A methionine near the end of the target's chain sits on a helix, where the starting binder surrounds it with alanine, leucine and tyrosine side chains. The target is a molybdopterin dinucleotide-binding domain-containing protein from the Asgard group, and the binder is a 68-residue miniprotein with two helices.

Target sequence: MNDEGVNVVLTSGRTLKQGRGMELGKLNQEYIDAVAICEIDKSTFSALGVEEGDPVRIETTYGSVVVRSALDRRAEPGVAFIPCGPYANVILDSDTSESGMPGFKTMDAKILPAKGESILSTEELLKIMTEGS

Starting binder: SRLRRIRRKARKLLKMLRAVEAAAEEAKGEGGEEARRLGEAFMDIMDRIDALLREYRKYLKDAAEDDQ

Structure prediction before any mutation:
Amino acid sequence: MNDEGVNVVLTSGRTLKQGRGMELGKLNQEYIDAVAICEIDKSTFSALGVEEGDPVRIETTYGSVVVRSALDRRAEPGVAFIPCGPYANVILDSDTSESGMPGFKTMDAKILPAKGESILSTEELLKIMTEGS
Amino acid sequence: SRLRRIRRKARKLLKMLRAVEAAAEEAKGEGGEEARRLGEAFMDIMDRIDALLREYRKYLKDAAEDDQ
């Protein structure tokens, strides 16, 4: 493991998005809560020194993104999961169609504590593309 | 250029997102079909943002290969 961050194998997949019910007032926040999350094994949590729910930064060769951490008690050591969605697309290779091998064509990533950093809104993600930054 | 096209799509999605959010605020408490339609429109916009981010990442990768 690295001293400042923890190297993991980052996986991604679709999650079921259940119906919203009739309440519309928190659509954006409910979506962010569902997809701006990284599920991490306990040993990685211990090495990071963060608590469940704390923000973490995920870095790959494609970029970095801050998401909420969550403990996955079933995760194998050194394996992390991020749901498919706009946050994952900041850091994952979009060439999965050439791989054809799910689960074994995952990406190396580094997870770091993200003390006091905020998770970008979906509008802020869109603005990255409009401004070219 | 392709970047300009991506930026236009992103601006359109931003307008659509703001419109759906505004409509959802106005429809607060109505329920029923209007609430379902707005929720579905929101999720469609999220799917489009996801796809556009993938398109943007591919553009950046292709541009790096073409420059060298």

All structures and effects described here come from a computer model, with nothing measured experimentally. Every replacement is in the binder, and each step is compared with the reference, the best design so far, which stays in place unless a step improves on it.

## Step 1: Position 49

Binder Ile49 rests against target Leu126. What does the larger side chain of p.Ile49Trp do?

Prediction: The design binds far more weakly in the model, with no reliable placement on the target. The indole ring is probably too bulky here.

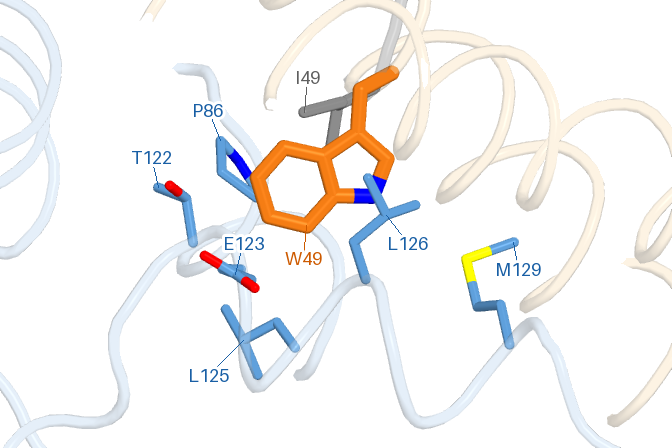
Binder p.Ile49Trp, old side chain in gray and new in orange, with target residues including Leu126 and Met129 in blue. The close-ups each come from a single predicted structure, whose polar contacts are dashed; a bond that most other predictions lack is treated as absent in the text.

## Step 2: Positions 7 and 57

Binder Arg7 hydrogen-bonds to the target backbone at Met129 and Thr130. Binder Arg57 does so at Asn89 and Leu92, and touches Tyr62 and Val90. How does p.Arg7His with p.Arg57Leu fare?

Prediction: The pair comes out behind. His7 bonds to the target backbone at Met129 and Gly132, while Leu57 only touches target Asn89. Either replacement could be responsible.

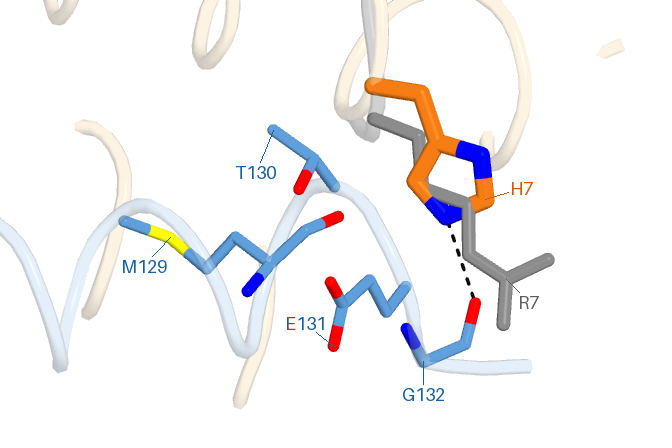
Binder p.Arg7His beside target Met129, Thr130 and Gly132.

## Step 3: Positions 11 and 54

Binder Arg11 lies against target Thr130, and binder Arg54 against target Asn89. What follows from p.Arg11Lys with p.Arg54Leu?

Prediction: The effect is negative. The complex is too uncertain to show whether the shorter lysine or the uncharged leucine matters.

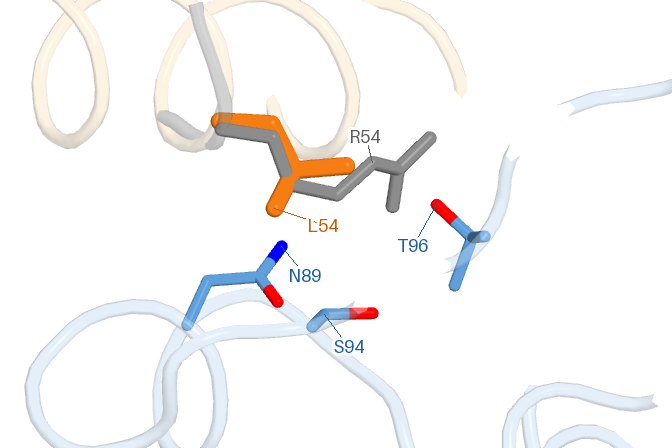
Binder p.Arg54Leu with target Asn89, Ser94 and Thr96.

## Step 4: Positions 32 and 54

Gly32, in the binder's loop, has no stable target contact, while Arg54 touches target Asn89. What about p.Gly32Phe with p.Arg54Gln?

Prediction: Binding is expected to weaken, and no dependable arrangement emerges. Losing glycine's flexibility or arginine's charge could each contribute.

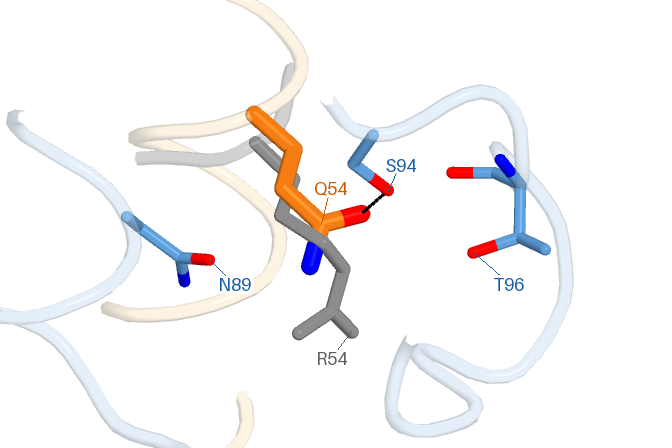
Binder p.Arg54Gln near target Asn89, Ser94 and Thr96.

## Step 5: Position 57

Binder Arg57 bonds to the target backbone at Asn89 and Leu92. What happens with p.Arg57Lys, which keeps the charge?

Prediction: Lysine comes out behind, with its contacts unresolved. Positive charge alone is apparently not what this position needs.

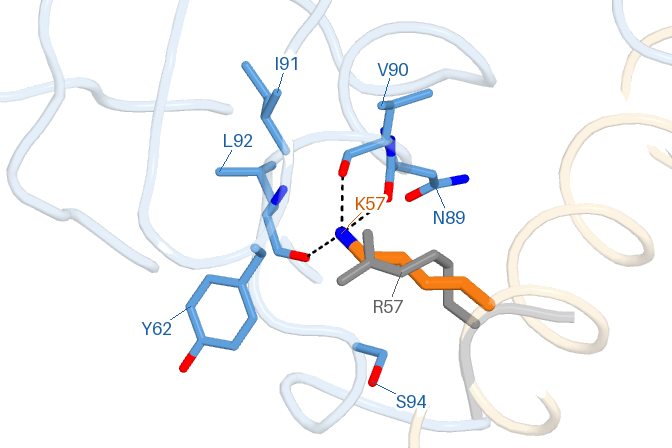
Binder p.Arg57Lys among target Tyr62, Asn89, Val90 and Leu92.

## Step 6: Position 13

Binder Leu13 meets target Leu126. How does its isomer do, in p.Leu13Ile?

Prediction: The design is expected to bind worse and cannot be placed reliably. Isoleucine branches closer to the backbone, which may suit the helix or the packing less well.

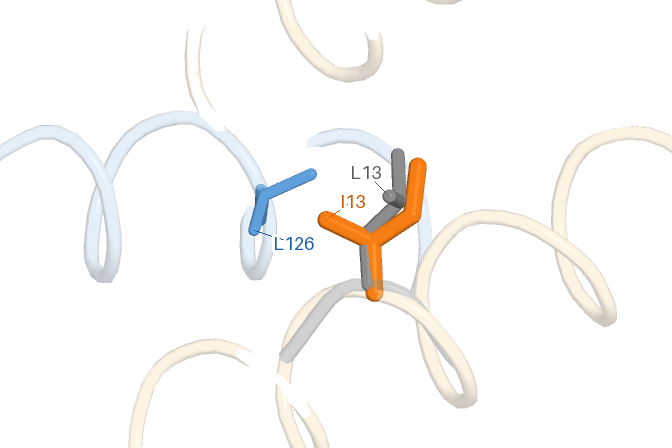
Binder p.Leu13Ile beside target Leu126.

## Step 7: Position 57

Binder Arg57 touches target Tyr62 and Val90 alongside its backbone bonds. What does reversing the charge with p.Arg57Glu do?

Prediction: The effect is strongly negative, and the binder's position is uncertain. A carboxylate plausibly sits poorly among backbone carbonyls and nonpolar side chains.

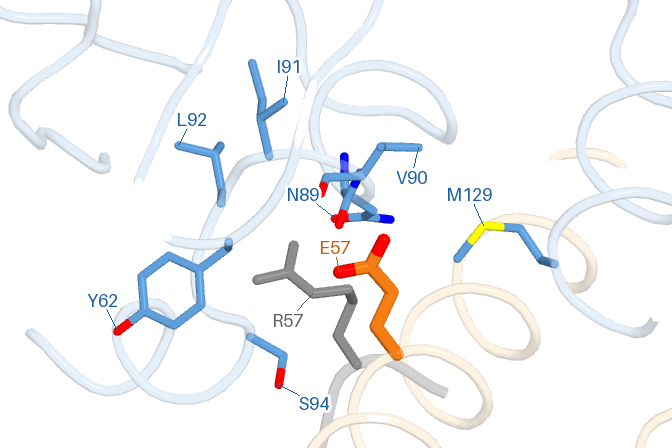
Binder p.Arg57Glu with target Tyr62, Asn89, Val90 and Leu92.

## Step 8: Position 18

Binder Arg18 forms a salt bridge with target Glu123 but lies near the target's positive Lys127. Which way does p.Arg18Asn tip the balance?

Prediction: Modelled binding diminishes, with no trustworthy contacts to inspect. Asparagine's short reach and poor fit to helices may be the cause.

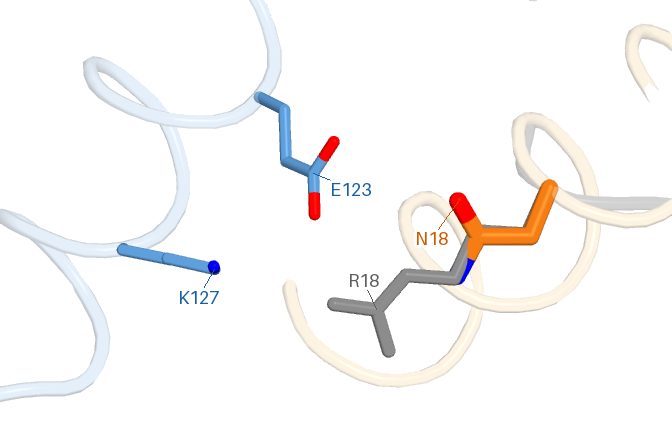
Binder p.Arg18Asn near target Glu123 and Lys127.

## Step 9: Position 56

Binder Tyr56 leans on target Met129. What comes of p.Tyr56Arg?

Prediction: The two designs come out about level, so tyrosine stays. Arginine also touches Met129, suggesting that its long carbon stem can substitute for the ring.

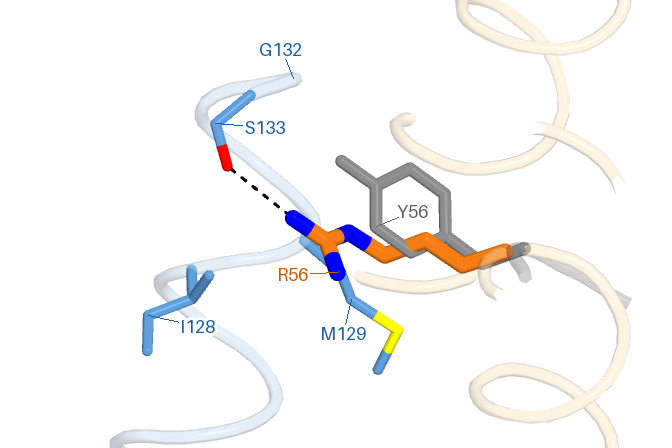
Binder p.Tyr56Arg beside target Ile128 and Met129.

## Step 10: Positions 27 and 53

Binder Ala27 grazes target Leu24, and binder Leu53 contacts target Pro86 and Met129. How does p.Ala27Val with p.Leu53Tyr compare?

Prediction: The pair is expected to bind more weakly, and the model settles on no clear complex. A rigid ring might crowd position 53, but valine's share is unknown.

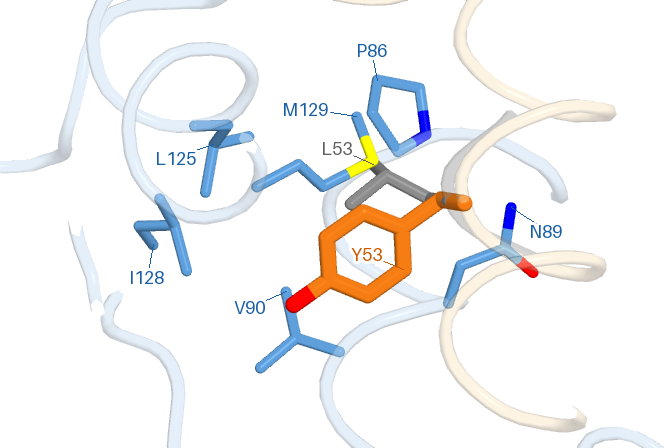
Binder p.Leu53Tyr among target Pro86, Leu125 and Met129.

## Step 11: Position 39

Gly39, in the binder's second helix, only brushes target Leu24. What does p.Gly39Arg bring?

Prediction: The design is expected to bind more tightly and becomes the reference. Arg39 reaches target Gly21 and Met22, hydrogen-bonding to the latter's backbone, and binder Lys28 now touches target Gly25. Arginine probably helps by reaching this target loop, and may also steady the helix.

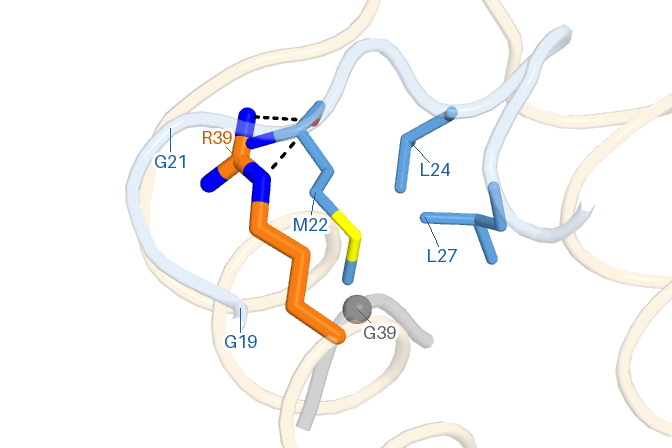
Binder p.Gly39Arg with target Gly21, Met22 and Leu24.

## Step 12: Positions 21 and 39

Binder Glu21 hydrogen-bonds to target Asn28, near the like-charged Glu123, while binder Arg39 contacts target Gly21 and Met22. What about p.Glu21Trp with p.Arg39Lys?

Prediction: This pair falls far behind. Trp21 touches target Leu27 and Asn28 without the hydrogen bond, whereas Lys39 keeps the backbone bond to Met22. That casts suspicion on tryptophan, though neither replacement is tested alone.

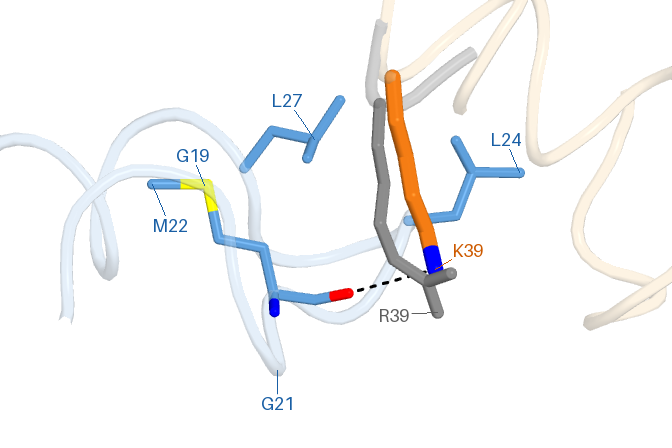
Binder p.Arg39Lys near target Met22, Leu24 and Leu27.

## Step 13: Position 35

Binder Ala35 sits against target Leu24. What does the extra nonpolar bulk of p.Ala35Ile do?

Prediction: Computed binding drops sharply. Ile35 still meets Leu24, but binder Ala24 loses target Leu27 and binder Arg39 loses target Gly21. The larger side chain may wedge the surfaces apart.

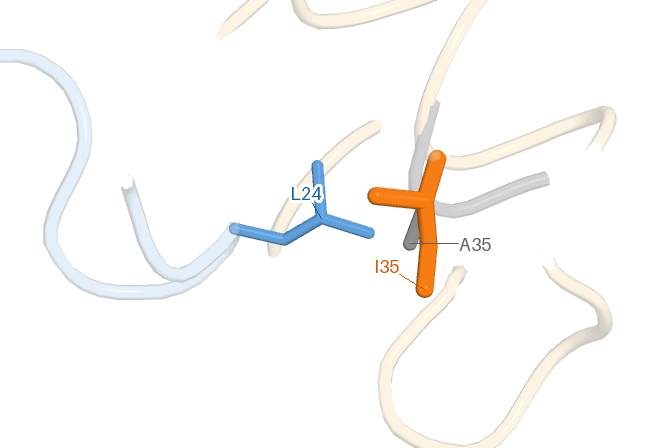
Binder p.Ala35Ile beside target Leu24.

## Step 14: Position 50

Binder Asp50 touches target Gly85 and hydrogen-bonds to target Asn89. How does p.Asp50Ser fare?

Prediction: Serine comes out ahead and is carried forward. It bonds to the Gly85 backbone, touches target Pro86, and bonds to Asn89 through both side chain and backbone. A small, neutral hydroxyl probably fits this close approach better than a carboxylate, which is costly to bury.

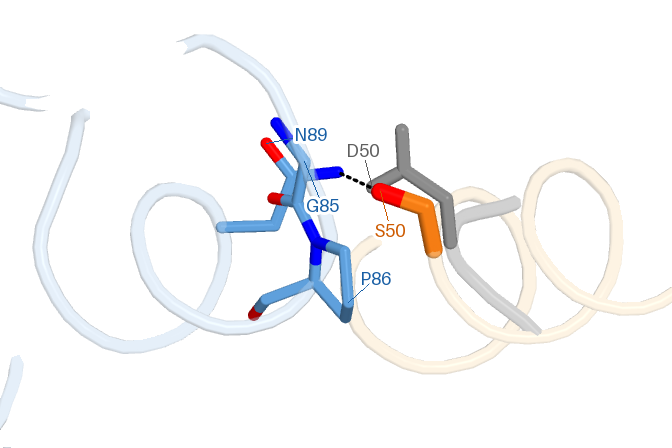
Binder p.Asp50Ser with target Gly85, Pro86 and Asn89.

## Step 15: Position 35

Binder Ala35 still rests on target Leu24. What happens with p.Ala35Leu?

Prediction: The effect is negative. Leu35 keeps that contact, but binder Arg39 trades target Gly21 and its Met22 bond for contact with Leu27, and binder Lys28 loses target Gly25. As with isoleucine, bulk seems to disturb the neighbours.

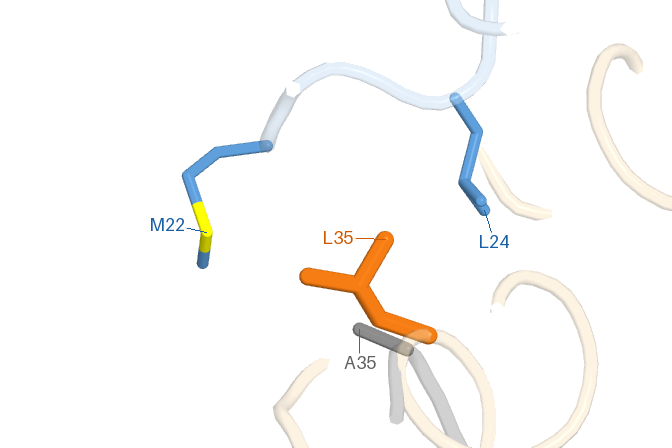
Binder p.Ala35Leu near target Met22 and Leu24.

## Step 16: Positions 53 and 57

Binder Leu53 now contacts target Pro86, Leu125 and Met129. Binder Arg57 touches target Tyr62 and Asp93 and retains its backbone bonds. What follows from p.Leu53Met with p.Arg57Met?

Prediction: Together they are expected to boost binding, and both join the reference. Met53 keeps leucine's partners and adds target Asn89 and Val90, while Met57 rests on Val90 without arginine's bonds. Flexible nonpolar chains may mould to this patch, though neither can be credited alone.

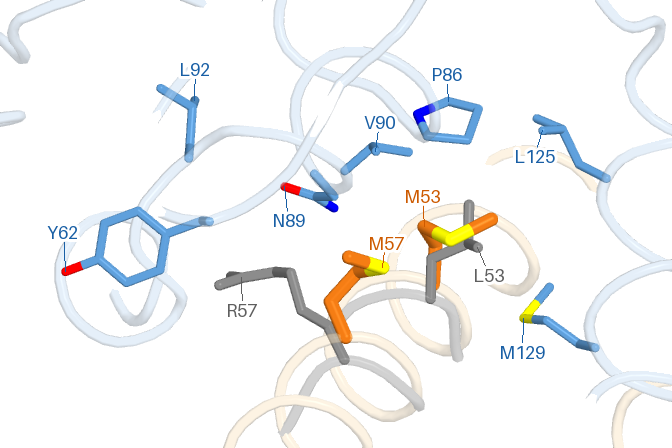
Binder p.Leu53Met and p.Arg57Met among target Pro86, Asn89, Val90, Leu125 and Met129.

## Step 17: Positions 7 and 39

Binder Arg7 now bonds to the target backbone at Thr130 and Gly132, and binder Arg39 at Met22. How does p.Arg7His with p.Arg39Ala compare?

Prediction: The design binds worse in the model. His7 keeps the Gly132 bond but not the one to Thr130, and Ala39 scarcely reaches target Leu24 and Leu27. Either lost bond could matter.

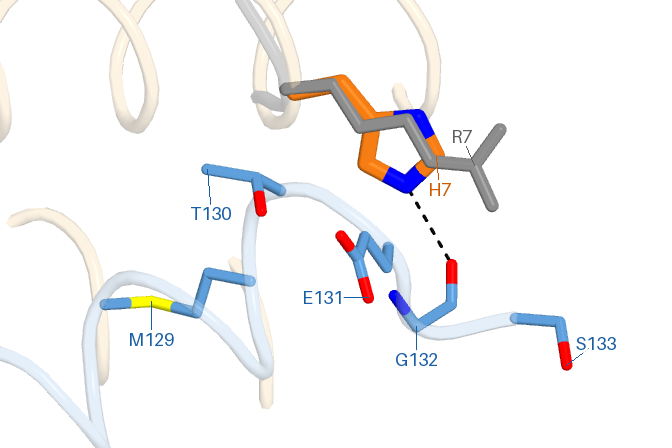
Binder p.Arg7His beside target Thr130 and Gly132.

## Step 18: Position 50

Binder Ser50 hydrogen-bonds to target Gly85 and Asn89. What does the added methyl of p.Ser50Thr do?

Prediction: Expected binding is essentially unchanged, and serine stays. Thr50 loses the side-chain hydrogen bonds but still touches target Gly85 and Pro86, and its backbone still bonds to Asn89. Being small and neutral may matter more than the lost bonds.

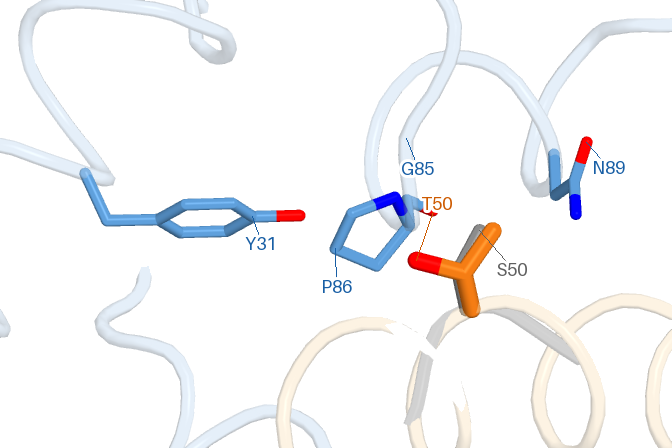
Binder p.Ser50Thr with target Gly85, Pro86 and Asn89.

## Step 19: Position 18

Binder Arg18 still pairs with target Glu123, close to Lys127. What comes of p.Arg18Gln?

Prediction: The effect is roughly neutral, and arginine remains. Gln18 hardly reaches Glu123, while binder Leu14 gains contact with target Lys127. The salt bridge seems dispensable, and glutamine may suit the helix better than asparagine, although the two are tested on different references.

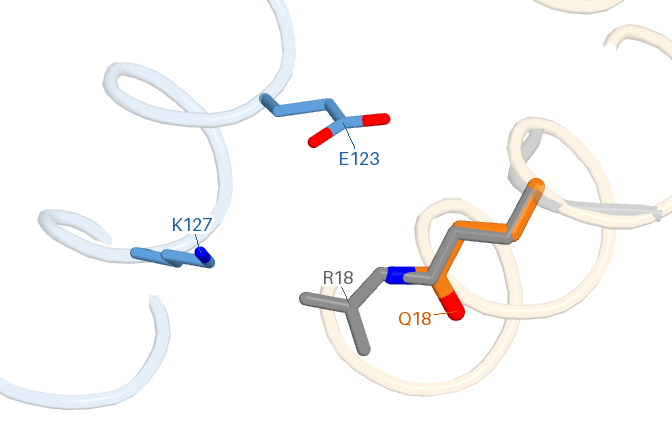
Binder p.Arg18Gln near target Glu123 and Lys127.

## What the predictions favor

The best design comes from step 16 and carries p.Gly39Arg, p.Asp50Ser, p.Leu53Met and p.Arg57Met. It is predicted to bind far more tightly than the starting binder, with a confidently modelled interface.

Final binder: SRLRRIRRKARKLLKMLRAVEAAAEEAKGEGGEEARRLREAFMDIMDRISALMREYMKYLKDAAEDDQ

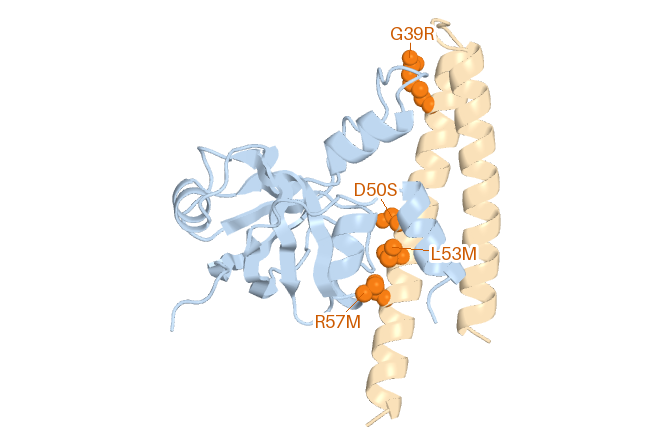
The whole final complex, with the target pale blue, the binder pale orange and side chains that differ from the start as orange spheres.

The predictions favor a nonpolar core. Binder Leu13, Leu14 and Ile49 meet target Leu126, binder Ala10, Leu52, Met53 and Tyr56 surround target Met129, and the untested binder Phe42, Met43 and Met46 cover target Tyr31. Around that core, they favor arginine at binder position 39 to reach the target's Met22 backbone, serine or threonine at 50 against target Gly85 and Pro86, and methionines together at 53 and 57 beside target Val90. Binder position 18 tolerates glutamine, and 56 tolerates arginine.

The predictions argue against enlarging binder Ala35, which faces target Leu24, and against tryptophan at 49, isoleucine at 13, asparagine at 18, and lysine or especially glutamate at 57.